The target, RNA polymerase sigma-35 factor from Bacillus: MAIDYVSPTLNQYKALIRKEANLYGDIRIAAVCGDYMKARDLKQEKKLMEVRIRIIEAAFVLKNKNKKEKTTA

The starting binder, a nanobody: QVQLVETGGGLVQPGGSLRLSCTASGFTFSDYFMNWVRQAPGKGLEWLSLILPSGLTTSYADSVKGRFTISRDNAKNTLYLQMNSLQPDDTAVYFCARGDDPDRLKDIDGFDHWGQGTQVTVSS

The two are predicted to dock like this:
């Protein structure tokens, strides 16, 4: 698996969003099954995933910072 | 079939509040950047607000910053705009629009699907 440390692709970002969203379900399933150690580990993974997502999103916002909002006259 | 449907518009007095909803179908809502755009009578389109797929990151036009709040519920495929402290100048048709190009986040020409719009009228 190749990792783009400088500029993740849009598809890599979307995959990260889907994985983070799926962790909610995985955490609940682990908790219902009584696997509380797995649920805790998944919660930590989810927190780390959210940090990665926020960093990528901040980069998107920053590269658009000096672009003007377009209006149609 | 990609579809965006705005609801929640109406008549409100100055200083009032409204909450708009935009229900999405026919695509993976959580993959897309979502935007609110408005068109006042006789005017062009004005970009108002953006929320990124995660729901964690938002941006606002200066004209609405502090008064409007964008949010999304990816489980319900729904985008929201909470509008507070409404004034007559906020009278417009409000549209939700989707985008997927991170290089054109606020670029209205880059939005590929739009709702039909919902009318908001602020009048005493």
């Amino acid at each position: 698996m190749a990792i783009d440390y400088v500029s993740p692709t849009l598809n890599q970002y979307k995959a990260l969003i889907r994985k983070e969203a799926n962790l909610y379900g995985d955490i609940r399933i682990a908790a219902v099954c009584g696997d509380y150690m797995k649920a805790r580990d998944l919660k930590q993974e989810k927190k780390l995933m959210e940090v990665r997502i926020r960093i990528i999103e901040a980069a998107f916002v920053l590269k658009n910072k000096n672009k003007k909002e377009k209006t149609t006259a | 079939q990609v579809q965006l449907v705005e609801t929640g518009g109406g008549l409100v007095q100055p200083g009032g509040s409204l909450r708009l909803s935009c229900t999405a179908s026919g695509f993976t809502f959580s993959d897309y950047f979502m935007n609110w755009v408005r068109q006042a009578p006789g005017k062009g389109l004005e970009w108002l607000s953006l929320i990124l797929p995660s729901g964690l990151t938002t941006s606002y036009a200066d004209s609405v910053k502090g008064r409007f709040t964008i949010s999304r519920d990816n489980a319900k495929n729904t985008l929201y705009l909470q509008m507070n402290s409404l004034q007559p100048d906020d009278t417009a048709v409000y549209f939700c629009a989707r985008g997927d190009d991170p290089d054109r986040l606020k670029d209205i020409d880059g939005f590929d699907h739009w709702g039909q719009g919902t009318q908001v009228t602020v009048s005493s």

The site lay on the target's helices, where Leu10, Tyr13 and Phe60 offered a largely nonpolar surface among charged residues such as Lys14, Arg18, Glu57 and Lys63. All three of the nanobody's binding loops, CDR1, CDR2 and CDR3, touched it. Numbering is sequential along each chain and follows no antibody scheme. All structures and binding effects here came from computation, not experiment.

## Round 1: T57K and D103Q

Together, T57K and D103Q lowered predicted affinity relative to the start. In CDR2, Thr57 had hydrogen-bonded to target Glu57, while Asp103 in CDR3 had formed a salt bridge with target Lys63. The variant could not be placed reliably, leaving its contacts unknown, and the start remained the working design.

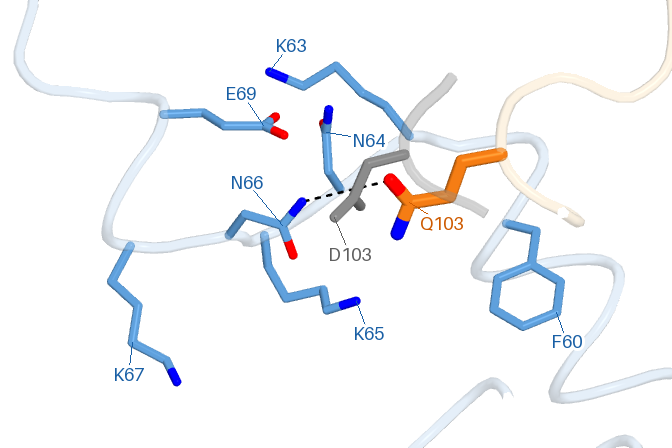
D103Q near target Lys63, Asn64 and Lys67, with the old side chain gray, the new one orange and target residues blue. Here and below, any dashes link polar atoms that lie close in one sampled model; the description keeps to bonds found in a majority of the models.

## Round 2: D103Q

D103Q alone was also predicted to diminish binding and was dropped. Besides its salt bridge, Asp103 had made a backbone hydrogen bond to target Lys67. The new pose was uncertain, but glutamine is neutral, so losing the charge that paired with target Lys63 was a likely cause.

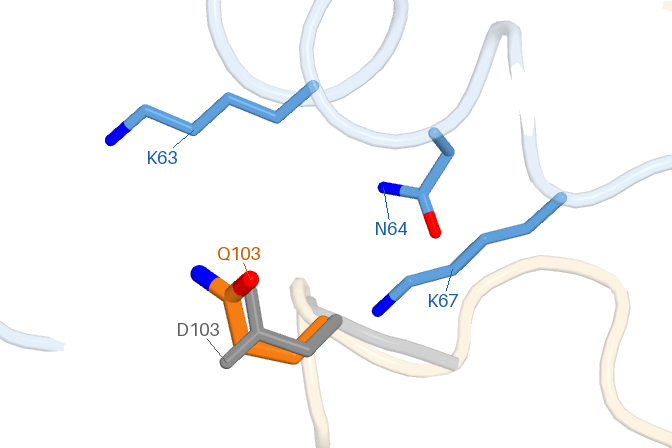
D103Q with target Lys63, Asn64 and Lys67.

## Round 3: L56R

Predicted affinity increased with L56R in CDR2. Leucine had rested against target Arg54, whereas the longer, positively charged arginine reached target Glu20 and formed a salt bridge. That pairing plausibly supplied the gain, and L56R entered the working design.

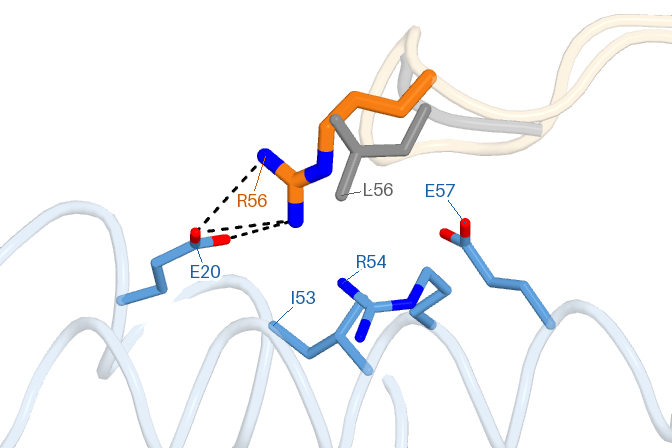
L56R with target Glu20, Ile53, Arg54 and Glu57.

## Round 4: F33Y and R104Q

Combining F33Y and R104Q made predicted binding much weaker, and neither was kept. Phe33 in CDR1 had lain against target Leu10 and Phe60, while Arg104 in CDR3 only grazed target Asn64. A tyrosine hydroxyl might be costly in such nonpolar surroundings, but no dependable pose emerged and neither mutation was isolated.

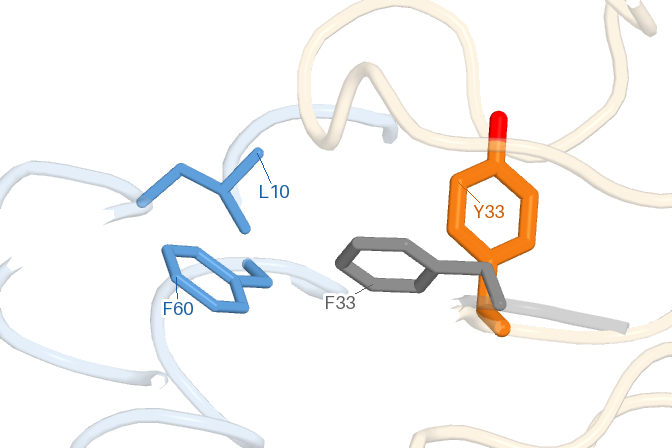
F33Y with target Leu10 and Phe60.

## Round 5: R56I and D103G

The variant carrying R56I and D103G was expected to be a far weaker binder and was set aside. It removed the charges that had paired with target Glu20 and Lys63, and glycine may also have loosened CDR3. How it would sit on the target was unclear.

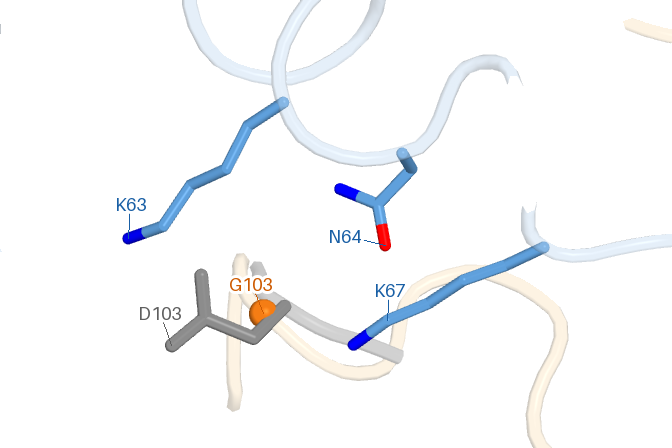
D103G with target Lys63, Asn64 and Lys67.

## Round 6: T57K and D103H

With T57K and D103H, predicted affinity decreased sharply, so the working design stood. No convincing complex was modelled. Lysine replaced the small hydroxyl side chain that met target Glu57, and histidine offered target Lys63 no negative charge, a probable handicap shared with glutamine and glycine.

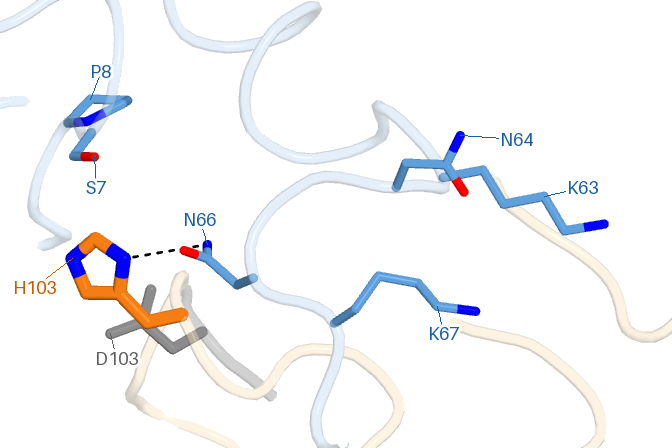
D103H with target residues including Lys63, Asn64 and Lys67.

## Round 7: D31V and L52F

D31V and L52F were jointly predicted to boost binding, and both were carried forward. In CDR1, Val31 gave up aspartate's salt bridge to target Arg18 but packed against target Lys14, Ile17 and Arg18. In CDR2, Phe52 extended leucine's contact with target Glu57 to Phe60 and Val61.

Elsewhere, binder Asp100 gained a salt bridge to target Lys14, while binder Lys106 came near the like-charged target Lys68. Broader nonpolar contact probably helped, though neither mutation could be credited alone.

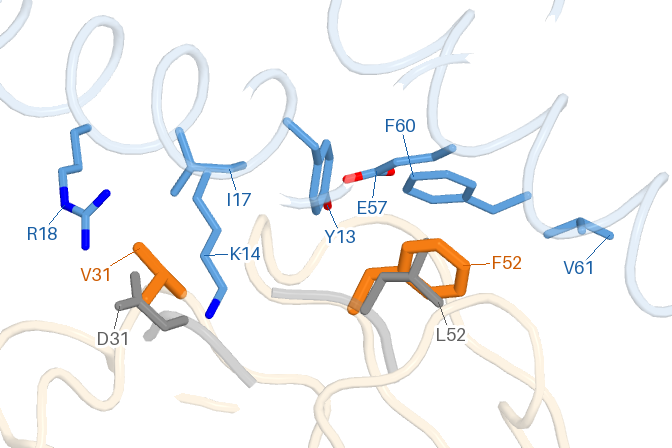
L52F and D31V with target Lys14, Ile17, Arg18, Glu57, Phe60 and Val61.

## Round 8: D100F

Predicted binding was weaker after D100F in CDR3. The salt bridge to target Lys14 disappeared, and the ring merely brushed target Leu10, apparently too little compensation. Asp100 stayed.

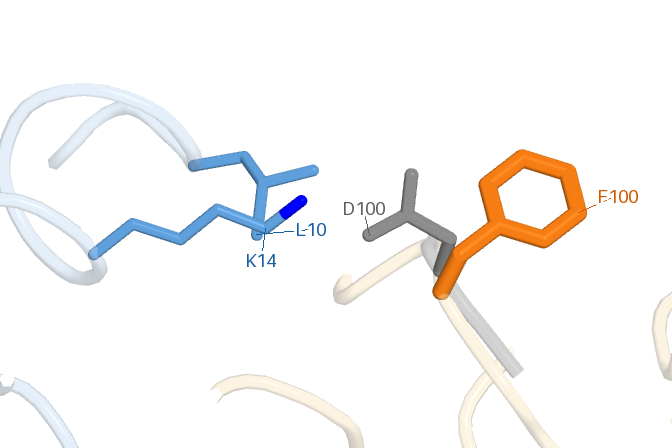
D100F with target Leu10 and Lys14.

## Round 9: Y32E and F33M

The CDR1 pair Y32E and F33M gave much lower predicted affinity and was discarded. Glu32 formed a salt bridge with target Lys14, which tyrosine had hardly touched, but the bridges from binder Asp100 and Arg56 were lost. Met33 also lost phenylalanine's contact with target Phe60 and only skimmed Leu10. The new charge pair seemingly could not offset these losses.

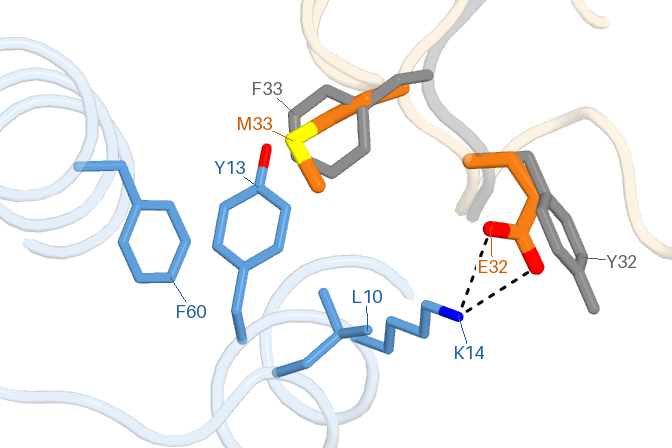
F33M and Y32E with target Leu10, Tyr13, Lys14 and Phe60.

## Round 10: P102I and R104H

P102I and R104H, both in CDR3, left predicted affinity about the same and were not adopted. Ile102 preserved proline's packing against target Leu10 and Phe60 and its backbone hydrogen bond to Asn64, suggesting that another nonpolar residue could serve here. His104, like arginine, scarcely met target Asn64. New contacts with target Glu69 and Thr72 brought no evident benefit.

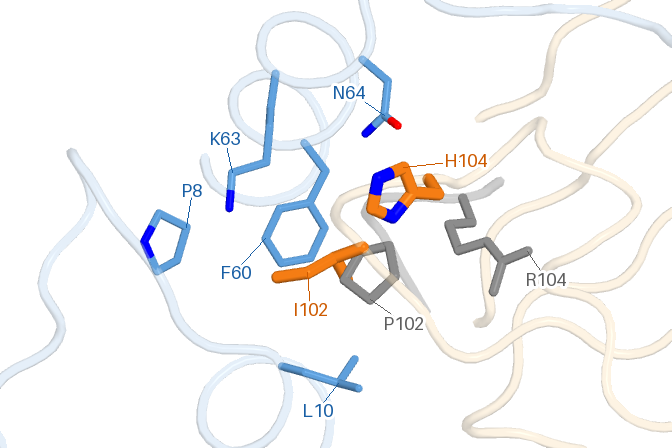
P102I and R104H with target Leu10, Phe60 and Asn64.

## Round 11: F33M and R56L

F33M with R56L was predicted to diminish binding greatly, and both were rejected. Met33 again failed to keep the ring's contact with target Phe60. Leu56 returned to target Arg54, giving up the bridge to Glu20. Leucine had already trailed arginine in round 3, so it probably explained part of the decline.

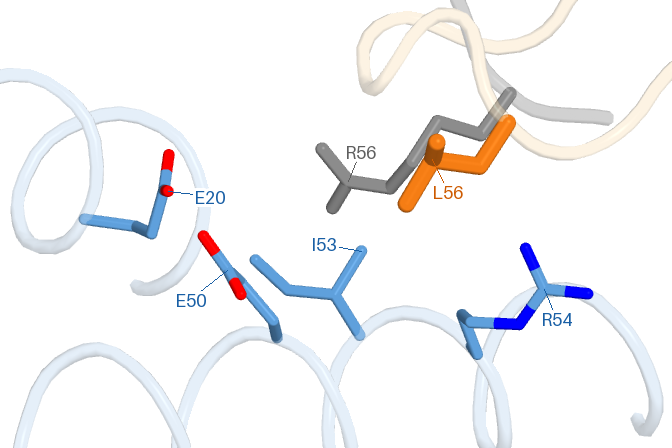
R56L with target Glu20, Glu50, Ile53 and Arg54.

## Round 12: F52K and L105Q

Predicted binding became far weaker with F52K and L105Q, so neither was retained. Phe52 had covered target Glu57, Phe60 and Val61, and Leu105 in CDR3 had leaned on target Asn64. Both mutations put polar groups where nonpolar ones had packed, a plausible penalty, although the resulting pose was too uncertain to interpret.

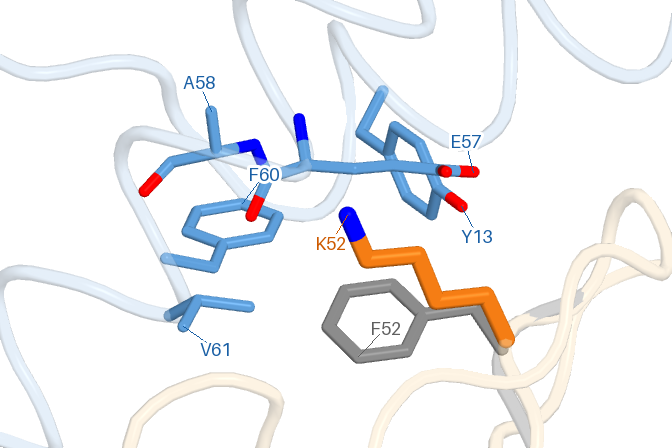
F52K laid onto the earlier design's pose, with target Tyr13, Glu57, Phe60 and Val61.

## Round 13: Y32D

Y32D decreased predicted affinity, and Tyr32 stayed. Aspartate turned a glancing contact with target Lys14 into a salt bridge, and binder Phe33 gained contact with target Tyr13. These favorable-looking contacts did not explain the result.

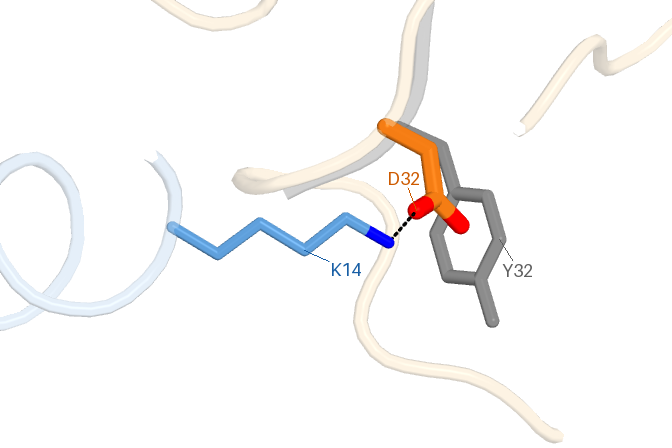
Y32D with target Lys14.

## Round 14: R56F

Predicted binding was essentially unchanged by R56F. Phenylalanine exchanged the salt bridge to target Glu20 for packing against target Glu50, Ile53 and Arg54. Broad contact from a ring could apparently substitute for the charge pair, but the working design kept Arg56.

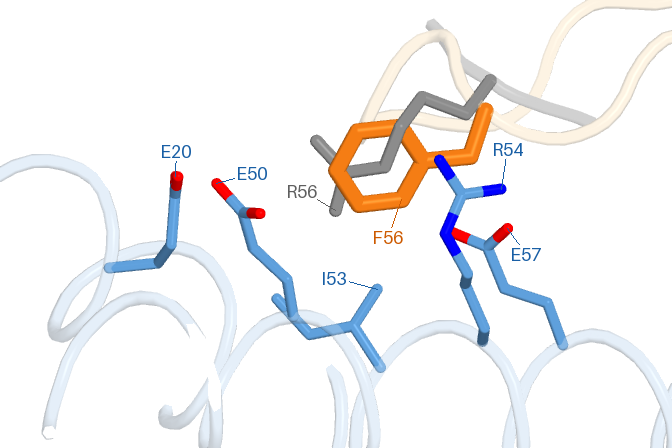
R56F with target Glu20, Glu50, Ile53 and Arg54.

## Round 15: Y32G and F52W

Y32G plus F52W was expected to yield a much weaker binder and went no further. Gly32 lost tyrosine's faint touch on target Lys14. Trp52 added target Tyr13 to phenylalanine's contacts, but binder Phe33 and Pro102 came away from target Phe60, and binder Asp103 lost its salt bridge. The bulkier ring, a more flexible CDR1, or both may have disturbed the fit.

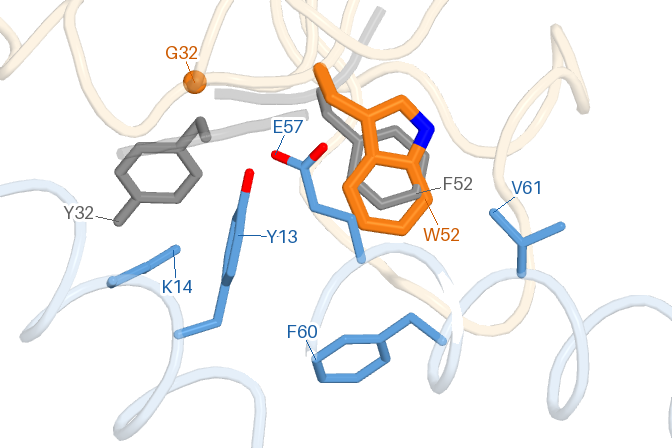
F52W and Y32G with target Tyr13, Lys14, Glu57, Phe60 and Val61.

## Round 16: G110V

G110V in CDR3 made little difference to predicted affinity and was not kept. Neither residue made lasting contact with the target. Elsewhere, packing against target Glu69 appeared and one like-charge encounter replaced another, with no apparent net effect.

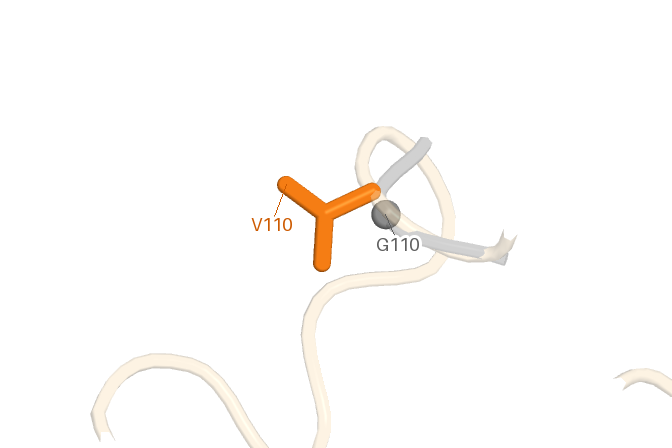
G110V, with no target residue near enough to draw.

## Round 17: S30E and P53L

Predicted affinity was higher with S30E and P53L, and both joined the working design. In CDR1, Glu30 packed against target Ile17, which serine had only grazed. In CDR2, Leu53 kept proline's contacts with target Tyr13 and Ile17, reached Lys14 and made a backbone hydrogen bond to Tyr13.

Binder Phe33 shifted from target Phe60 to Tyr13, which binder Phe52 now also touched, while binder Val31 left target Ile17. A closer fit around target Tyr13 may have helped, but the mutations were not tested separately.

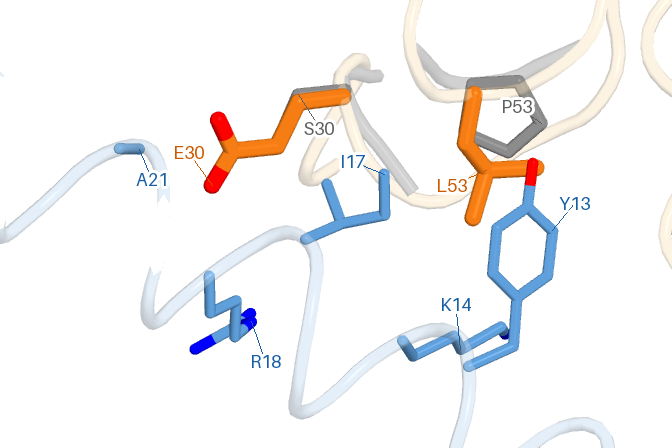
P53L and S30E with target Tyr13, Lys14 and Ile17.

## Round 18: F52W and L53W

Predicted affinity decreased steeply with F52W and L53W, and the pair was dropped. Phe52 and Leu53 had both fitted against target Tyr13. Adjacent tryptophans may have been too bulky there, though no trustworthy pose was available to show it.

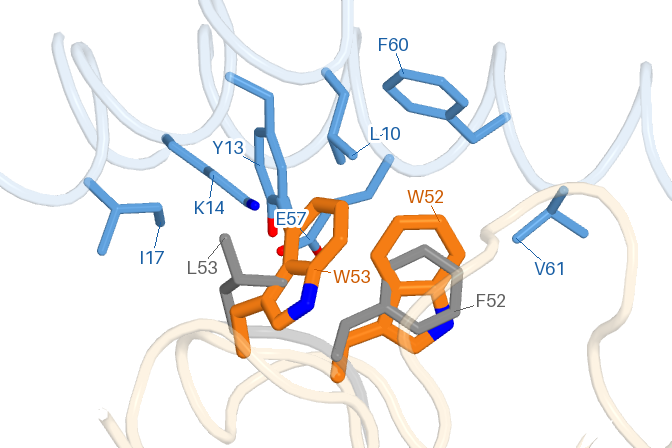
F52W and L53W with target Tyr13, Lys14, Ile17, Glu57 and Phe60.

## Round 19: F52W and S54F

F52W alongside S54F made predicted binding far weaker, leaving the working design unchanged. Trp52 kept phenylalanine's partners, while Phe54 traded serine's hydrogen bond to target Glu57 for contact with target Ile17. Binder Leu53 and Arg56 gained contacts, but CDR1 lost packing against target Tyr13, Ile17 and Arg18. An enlarged CDR2 may have displaced its neighboring loop.

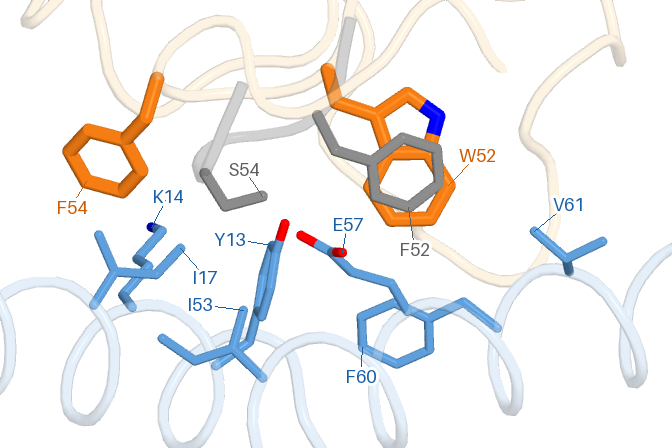
F52W and S54F with target Tyr13, Ile17, Glu57, Phe60 and Val61.

## The final design

The best design of the series carried S30E, D31V, L52F, P53L and L56R. Its predicted binding was far stronger than that of the start, and its interface was modelled with confidence.

Its sequence: QVQLVETGGGLVQPGGSLRLSCTASGFTFEVYFMNWVRQAPGKGLEWLSLIFLSGRTTSYADSVKGRFTISRDNAKNTLYLQMNSLQPDDTAVYFCARGDDPDRLKDIDGFDHWGQGTQVTVSS

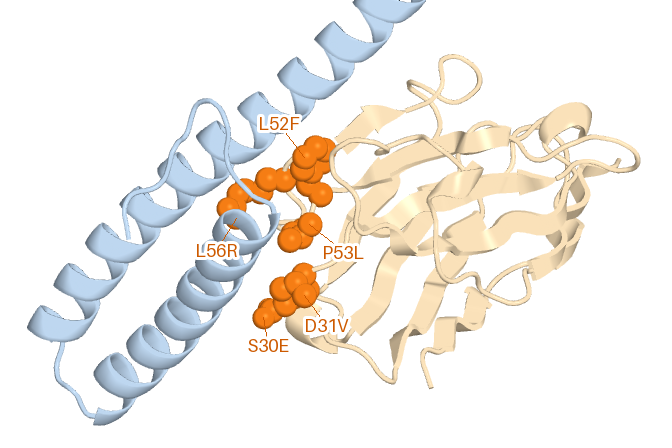
The final complex, with the target pale blue, the binder pale orange and side chains that differ from the start as orange spheres.

The predictions favored a nonpolar center on the binder: Val31, Phe33, Phe52, Leu53 and Pro102, spread over the surface around target Leu10, Tyr13, Ile17, Phe60 and Val61. Around it they favored complementary polar groups, with binder Asp100 and Asp103 facing target Lys14 and Lys63, and the small hydroxyl residues Ser54 and Thr57 meeting target Glu57. Binder position 56 was served about equally by arginine reaching target Glu20 or phenylalanine packing nearby.

The clearest binder changes to avoid were removing the negative charge at 100 or 103 and adding one at 32, even when it formed a salt bridge. Tryptophan or lysine at 52, lysine at 57, large rings at 53 or 54 and replacements for Phe33 also accompanied weaker predicted binding, although each was tried only alongside another mutation.